# Fitting a nanobody to a charged helical surface

A protein surface that mixes oily and charged side chains poses two problems at once: a binder must cover the nonpolar atoms closely while leaving nearby charges with water or a suitable partner. The target here, a helicase-associated domain-containing protein from Prevotellaceae, offers such a site, with methionine, leucine and aromatic residues set among acidic and basic groups on its helices. All structures and binding outcomes below come from computation rather than measurement.

Target sequence: MTQDERWMTKYNEVVEFIESNHRNPSKHRIEEHDMLNWLKANRKRMNAGELKPERVELFNRLLAMCEQHKHINQWK

Starting nanobody: QVQLVETGGGLVQAGGSLRLSCAASGRTSRLLNMAWFRQAPGTEREFVALIQFLGGAKYADSVKGRFVISRDNDKNMAYLQMNSLKSEDTAIYYCGASNSLSVRLALRAEFQDYWGQGTQVTVSS

Predicted starting complex, target first:
């Protein structure tokens, strides 16, 4: 499995999580920390200009999805 | 807009191989998913294979191990290598493309944003 395929696997896991649960991964649930850490790491690399251009485009679309679910929970 | 054009269809003997190509032109920077579907007379368009922008392929069970999807993002091309062809693979093959983040939706014909015109594949015994 190539580095890009590994990255896409994690990307798809996060998308599938949000679709299935209708919310973003939570820092308050230990089993969801891996997805959060992956999101944070990619955000940091993107902000530092170190994320591959092709990944930046995909990651920005995922961030837009996350923004849409930021306030979709069981009434805060 | 995006135009998709399929090439590589034709007549081939059972057990043979064929390679389909799909060329995308126009505003292609938004093609997250490229896919192949097929339609035999009297049937609905059925999913064959999907490839995401950075790799990651999905296949219909009926073609797993025989077909290989790939893409070349620099050329805006997707390919379907079809090996060990059977008579039941006879169909019009369509290239589709979608910008859905959901792989599950990208496997469905009704969620494709763009379609090609199709190329005929005929497998003879």
């Amino acid at each position: 499995m190539t580095q890009d395929e590994r990255w896409m696997t994690k990307y798809n896991e996060v998308v599938e999580f949000i679709e299935s649960n209708h919310r973003n991964p939570s820092k308050h649930r230990i089993e969801e920390h891996d997805m959060l850490n992956w999101l944070k790491a990619n955000r940091k690399r993107m902000n530092a200009g170190e994320l591959k251009p092709e990944r930046v485009e995909l990651f920005n679309r995922l961030l837009a999805m996350c923004e849409q679910h930021k306030h979709i929970n069981q009434w805060k | 807009q995006v135009q998709l054009v399929e090439t590589g269809g034709g007549l081939v003997q059972a057990g043979g191989s064929l390679r389909l190509s799909c060329a995308a032109s126009g505003r292609t920077s938004r093609l997250l998913n490229m896919a192949w579907f097929r339609q035999a007379p009297g049937t609905e368009r059925e999913f064959v294979a999907l490839i995401q922008f950075l790799g990651g392929a999905k296949y219909a069970d009926s073609v797993k191990g025989r077909f290989v999807i790939s893409r070349d993002n620099d050329k805006n091309m997707a390919y379907l290598q079809m090996n060990s062809l059977k008579s039941e693979d006879t169909a019009i093959y369509y290239c589709g493309a979608s910008n859905s983040l959901s792989v599950r939706l990208a496997l469905r014909a009704e969620f494709q944003d763009y379609w090609g015109q199709g190329t005929q594949v005929t497998v003879s015994s």

Residues are numbered sequentially along each chain, without an antibody numbering scheme. Every edit is to the binder, and each design is compared with the current lead, initially the starting nanobody.

## L32I and L101H

After L32I in CDR1 and L101H in CDR3, the binder is predicted to hold the target more loosely than the current lead does. Originally, L32 rests against target L58 and R61, and L101 against target V15, R61 and M65. The variant yields no reliable pose, so the effects of new branching at 32 and added polarity at 101 cannot be separated.

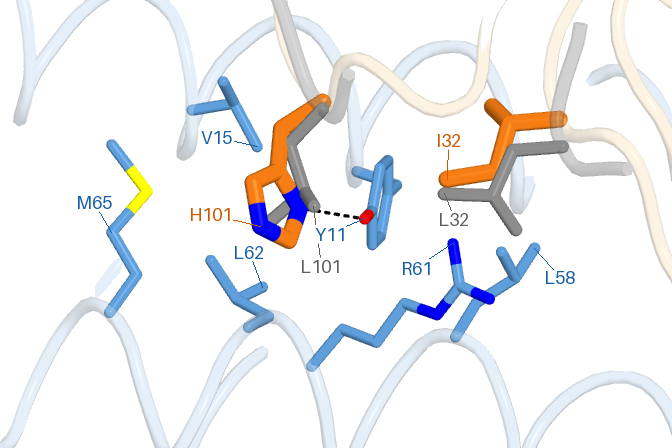
L32I and L101H near target V15, L58, R61 and M65, with old side chains gray, new ones orange and target residues blue. The close-ups each come from a single predicted structure, whose polar contacts are dashed; only those that persist from model to model count as bonds in the text.

## L54H

With L54H in CDR2, the binder is expected to bind less readily. Binder L54 nestles among target D4, W7, M8, E54 and L58. The histidine variant cannot be placed with confidence, but a flat, polar ring plausibly suits this partly oily niche less well than leucine.

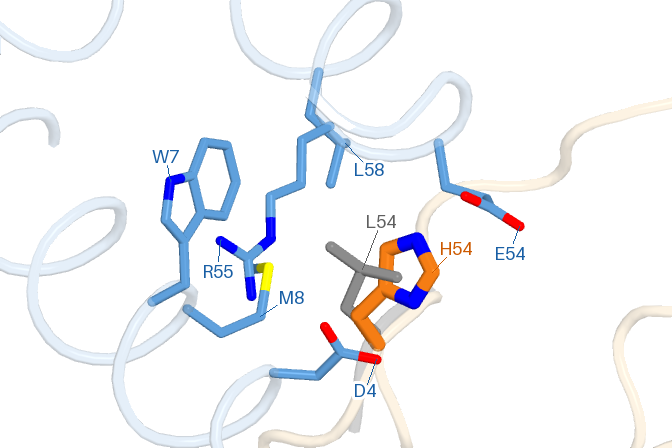
L54H, laid onto the earlier pose, beside target W7, M8, E54 and L58.

## L101P

Versus the current lead, L101P binds about equally well in the prediction. Proline keeps the contacts with target R61 and M65 and trades V15 for Y11, apparently an even exchange in this setting. The starting nanobody remains the lead.

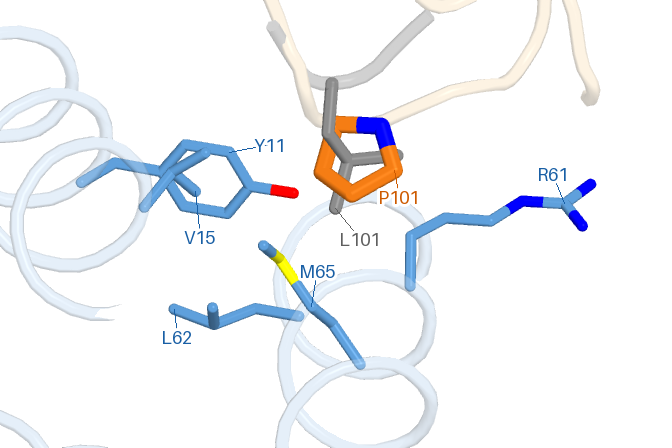
L101P beside target Y11, V15, R61 and M65.

## R30G

What R30G in CDR1 does to predicted binding is improve it greatly. Binder R30 puts a positive charge near target R61, whereas glycine only grazes target E57 and R61. Binder L32 loses touch with R61, but the backbone of binder N99 now hydrogen-bonds to it, and binder V103 meets target N12. Relief of repulsion probably lets the loops settle better. R30G is carried forward.

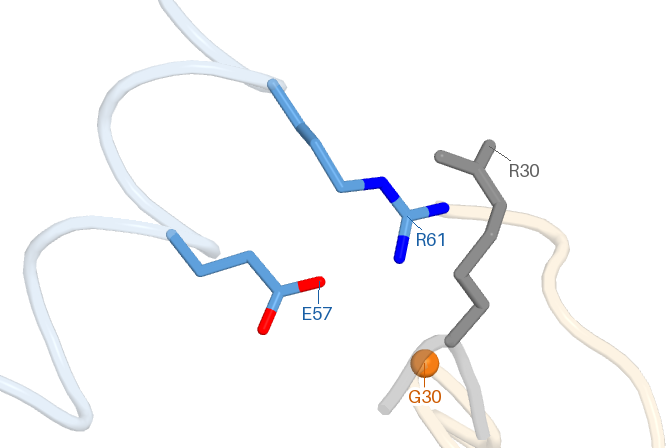
R30G beside target E57 and R61.

## L54A and L105I

For L54A with L105I in CDR3, predicted binding is much lower, and no dependable pose emerges. Binder L105 only brushes target E19, while L54 fills the niche by target W7, M8 and L58. Shrinking L54 to a methyl group is the likelier cause, although the pairing leaves this unproven.

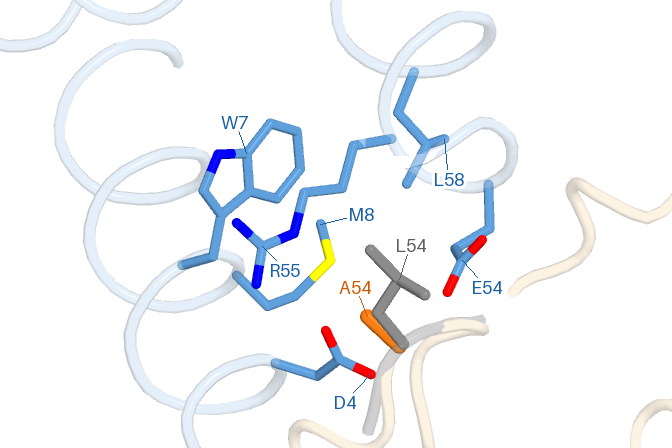
L54A, laid onto the earlier pose, beside target W7, M8 and L58.

## L54W

The L54W variant should bind far less tightly than the current lead. Its placement is again uncertain, but tryptophan may be too bulky for the space leucine occupies. Together with the histidine and alanine designs, this suggests that the niche selects for shape as well as nonpolar character.

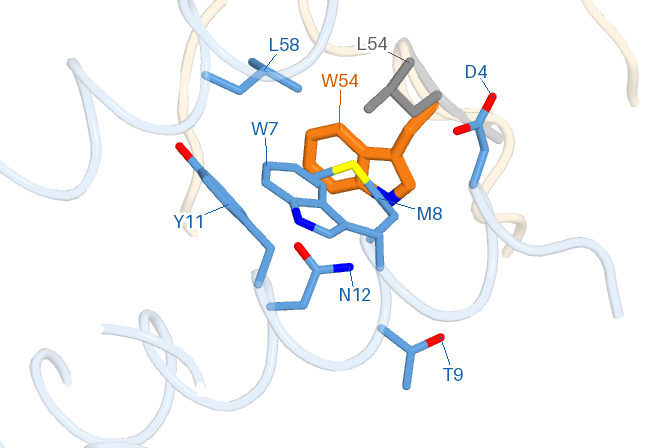
L54W, laid onto the earlier pose, near target W7, M8, Y11 and L58.

## S102R

After S102R in CDR3, the modelled grip on the target is looser. Serine hydrogen-bonds to target E19; arginine lies against E19 and forms salt bridges with it and E16, while binder V103 loses target N12. Exposed salt bridges compete with water, and these may not repay the disturbance to the loop.

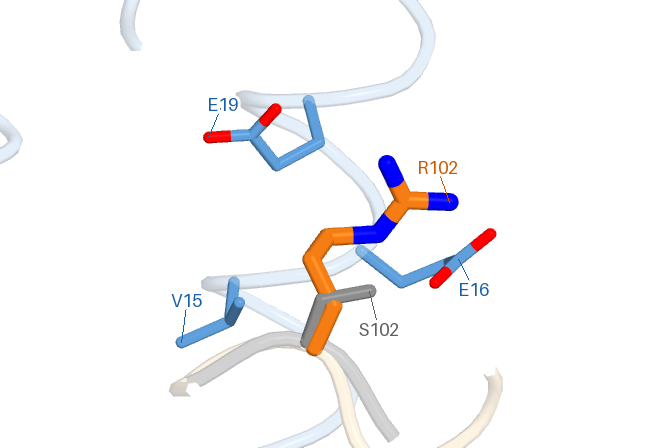
S102R beside target V15, E16 and E19.

## L101P with G30 in place

Carrying L101P in this background, the binder is predicted to bind less readily. Leucine here reaches target Y11, V15, R61 and M65, but proline retains only Y11. Binder L31 gains target E57, while binder L32, L54 and V103 lose target L58, E54 and N12, respectively. An edit that was neutral earlier now seems to unsettle the wider interface.

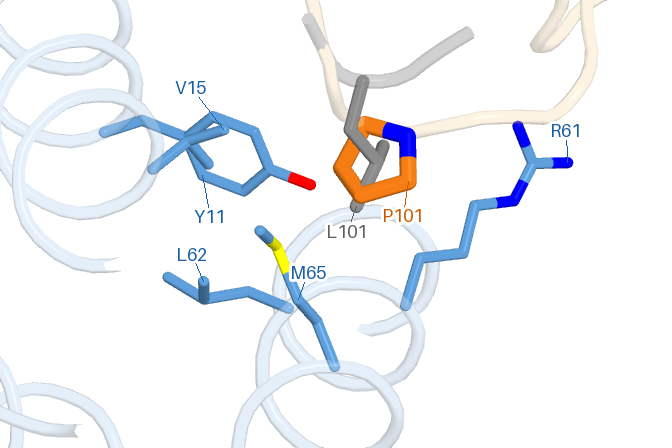
L101P beside target Y11, V15, R61 and M65.

## N99K

Versus the current lead, N99K in CDR3 is computed to bind about equally well. The side-chain hydrogen bond to target R61 disappears, but the backbone bond survives. Binder G30 adds its own backbone bond to R61, and binder V103 loses target N12. The changes appear to balance, and the lead stands.

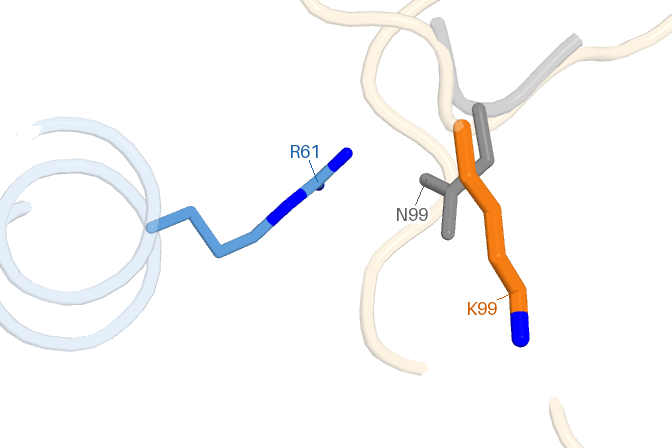
N99K beside target R61.

## F53I and R104L

The predicted effect of F53I in CDR2 with R104L in CDR3 is a large reduction in binding. Binder F53 only skims target E54 and L58, whereas R104 forms a salt bridge with target E19. Leucine cannot supply that pairing, a possible explanation, but the variant has no trustworthy pose and neither edit is isolated.

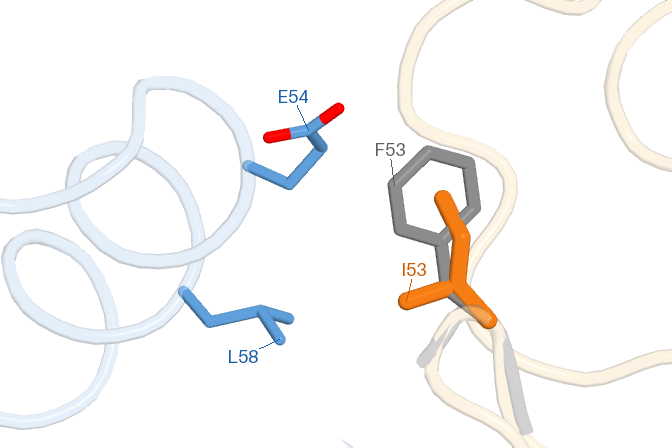
F53I beside target E54 and L58.

## N99Q and L101Q

For N99Q with L101Q, computed binding is much lower, and the complex cannot be modelled confidently. Glutamine lengthens the side chain that hydrogen-bonds to target R61 and, at 101, replaces the leucine lying against target Y11, V15 and M65. An amide probably suits that nonpolar patch poorly, though either edit could contribute.

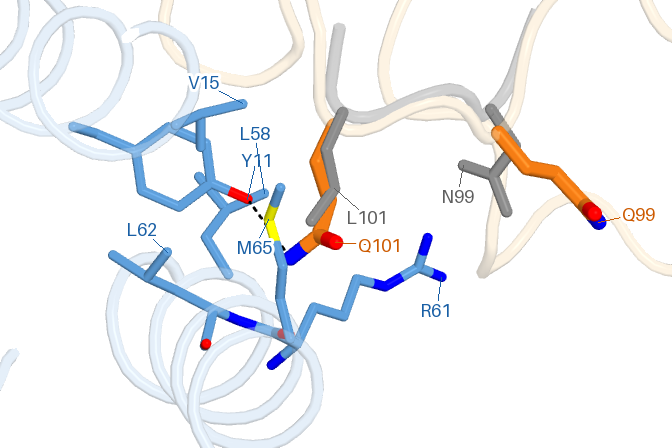
N99Q and L101Q near target Y11, V15, R61 and M65.

## L32P

The L32P variant should bind less tightly than the current lead. Proline contacts target R61 instead of L58. New hydrogen bonds join binder S29 to target E57 and the binder G30 backbone to E57 and R61. However, binder L101, S102 and V103 lose target Y11, E19 and N12, respectively, so CDR1 appears to gain at the expense of CDR3.

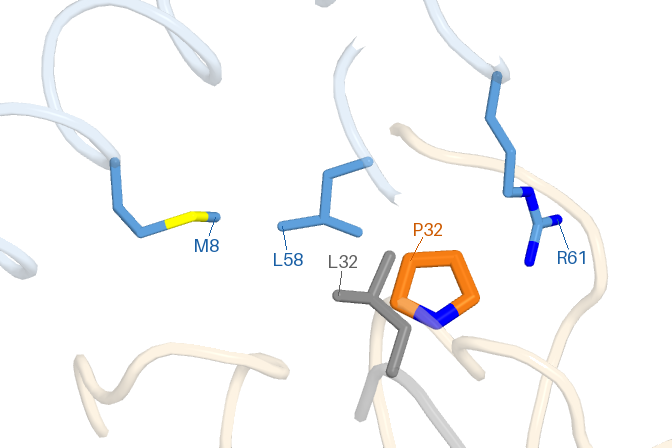
L32P near target M8, L58 and R61.

## F53I and L105R

After F53I and L105R, the binder is predicted to hold the target more tightly. I53 just reaches target L58, and R105, like the leucine before it, merely brushes target E19. Binder R104 gains a salt bridge with target E16. Extra positive charge may suit this acidic stretch, but neither edit can take sole credit. Both are carried forward, and F53I's presence here points to R104L in the earlier pair's loss.

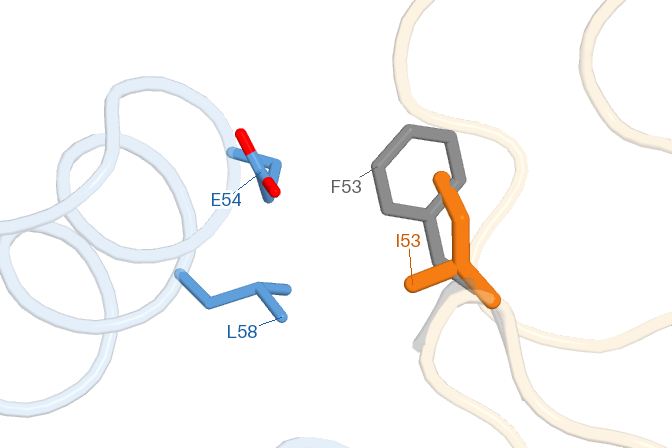
F53I beside target E54 and L58.

## G56V

With G56V in CDR2, the binder is expected to bind much more readily. Glycine makes only glancing contact with target E5, while valine sits against E5 and M8. It probably fills unused space, covering the methionine and the hydrocarbon part of the glutamate. G56V joins the lead.

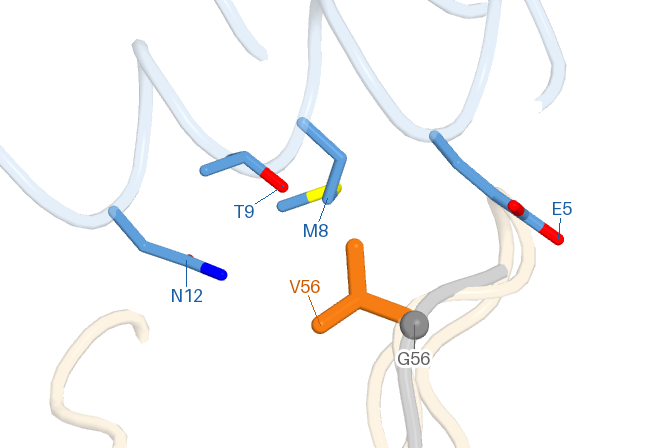
G56V beside target E5, M8, T9 and N12.

## L32F

Versus the current lead, L32F binds worse in the prediction. Phenylalanine keeps the contact with target L58 and adds M8. These contacts do not explain the decline, though the rigid ring may fit less comfortably than leucine.

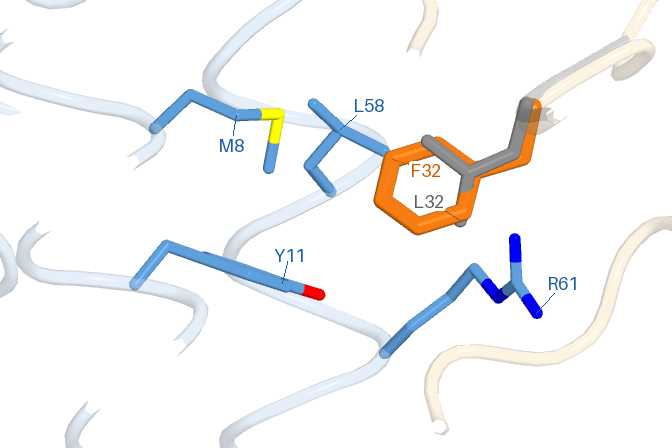
L32F near target M8, Y11, L58 and R61.

## L32I and V56A

What L32I with V56A does to modelled binding is reduce it. Isoleucine still meets target L58, while alanine keeps target M8 but no longer reaches E5. The lost coverage at 56 is a reasonable explanation, although altered branching at 32 may also matter.

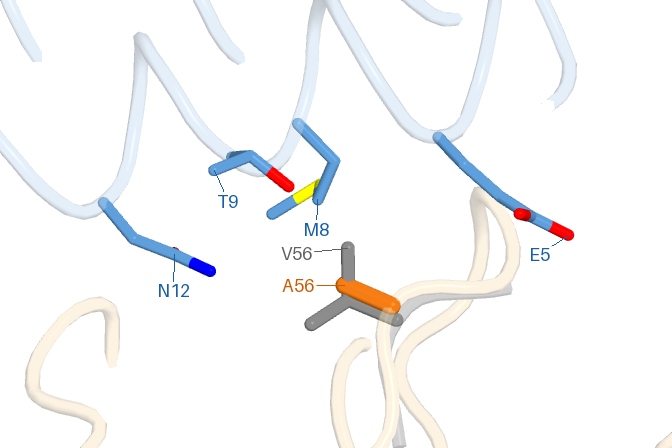
V56A beside target E5, M8, T9 and N12.

## V56R

For V56R, predicted binding is much lower. Arginine retains target M8 and hydrogen-bonds to target T9, but gives up the contact with E5 and forms no salt bridge with it. A long, charged chain seems a poor substitute for valine's compact fit.

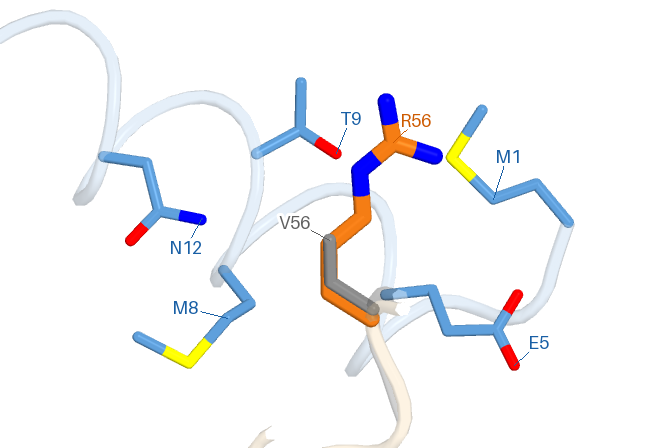
V56R near target E5, M8 and T9.

## N99D

The N99D variant should bind about as well as the current lead. Aspartate keeps the backbone hydrogen bond to target R61 and turns the side-chain bond into a salt bridge. Since lysine was also tolerated, the shared backbone bond may matter more than charge here. The edit is not retained.

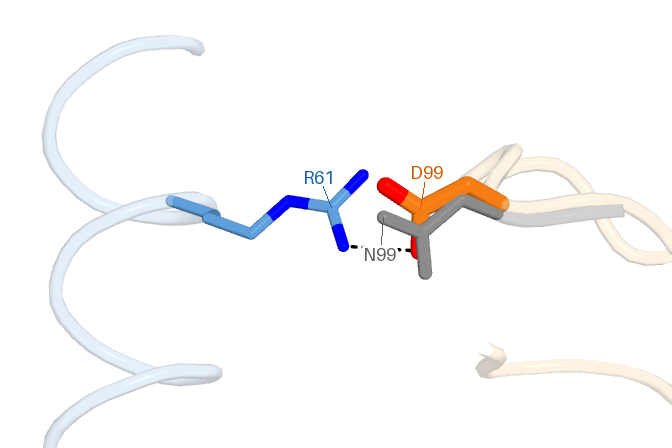
N99D beside target R61.

## The final design

The best design combines R30G, F53I, G56V and L105R. It has a confidently modelled interface and is predicted to bind far better than the starting nanobody.

Final sequence: QVQLVETGGGLVQAGGSLRLSCAASGRTSGLLNMAWFRQAPGTEREFVALIQILGVAKYADSVKGRFVISRDNDKNMAYLQMNSLKSEDTAIYYCGASNSLSVRRALRAEFQDYWGQGTQVTVSS

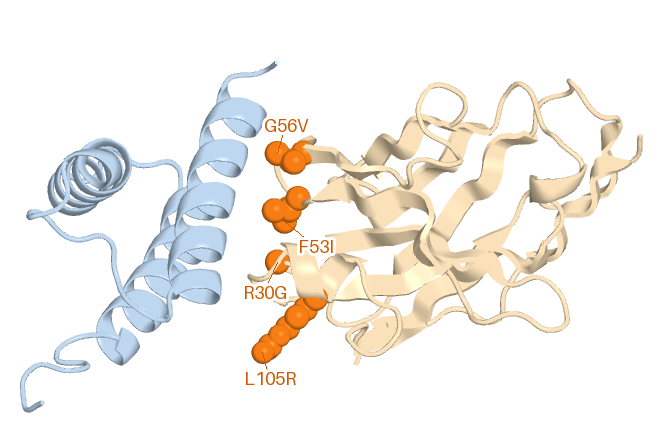
The final complex, with the target pale blue, the binder pale orange and side chains that differ from the start shown as orange spheres.

## What this target wants from a binder

The predictions favor aliphatic side chains of matched size on the nonpolar patches: leucine at binder 54 against target W7, M8 and L58, valine at 56 against E5 and M8, leucine at 32 against L58, and leucine at 101 against Y11, V15 and R61.

Around these, the favored design has binder Q52 hydrogen-bonding to target N12, V103 resting on N12, and S102 bonding to E19. Binder R104 pairs with target E16 and hydrogen-bonds to S20. Position 99 offers its backbone to target R61 and accepts asparagine, aspartate or lysine.

The predictions disfavor arginine at binder 30, close to target R61, and at 56 or 102. They also disfavor rings at 32 and 54, and proline at 101 once G30 is present. An added hydrogen bond or salt bridge is no assurance of better predicted binding, especially when it displaces existing close contacts.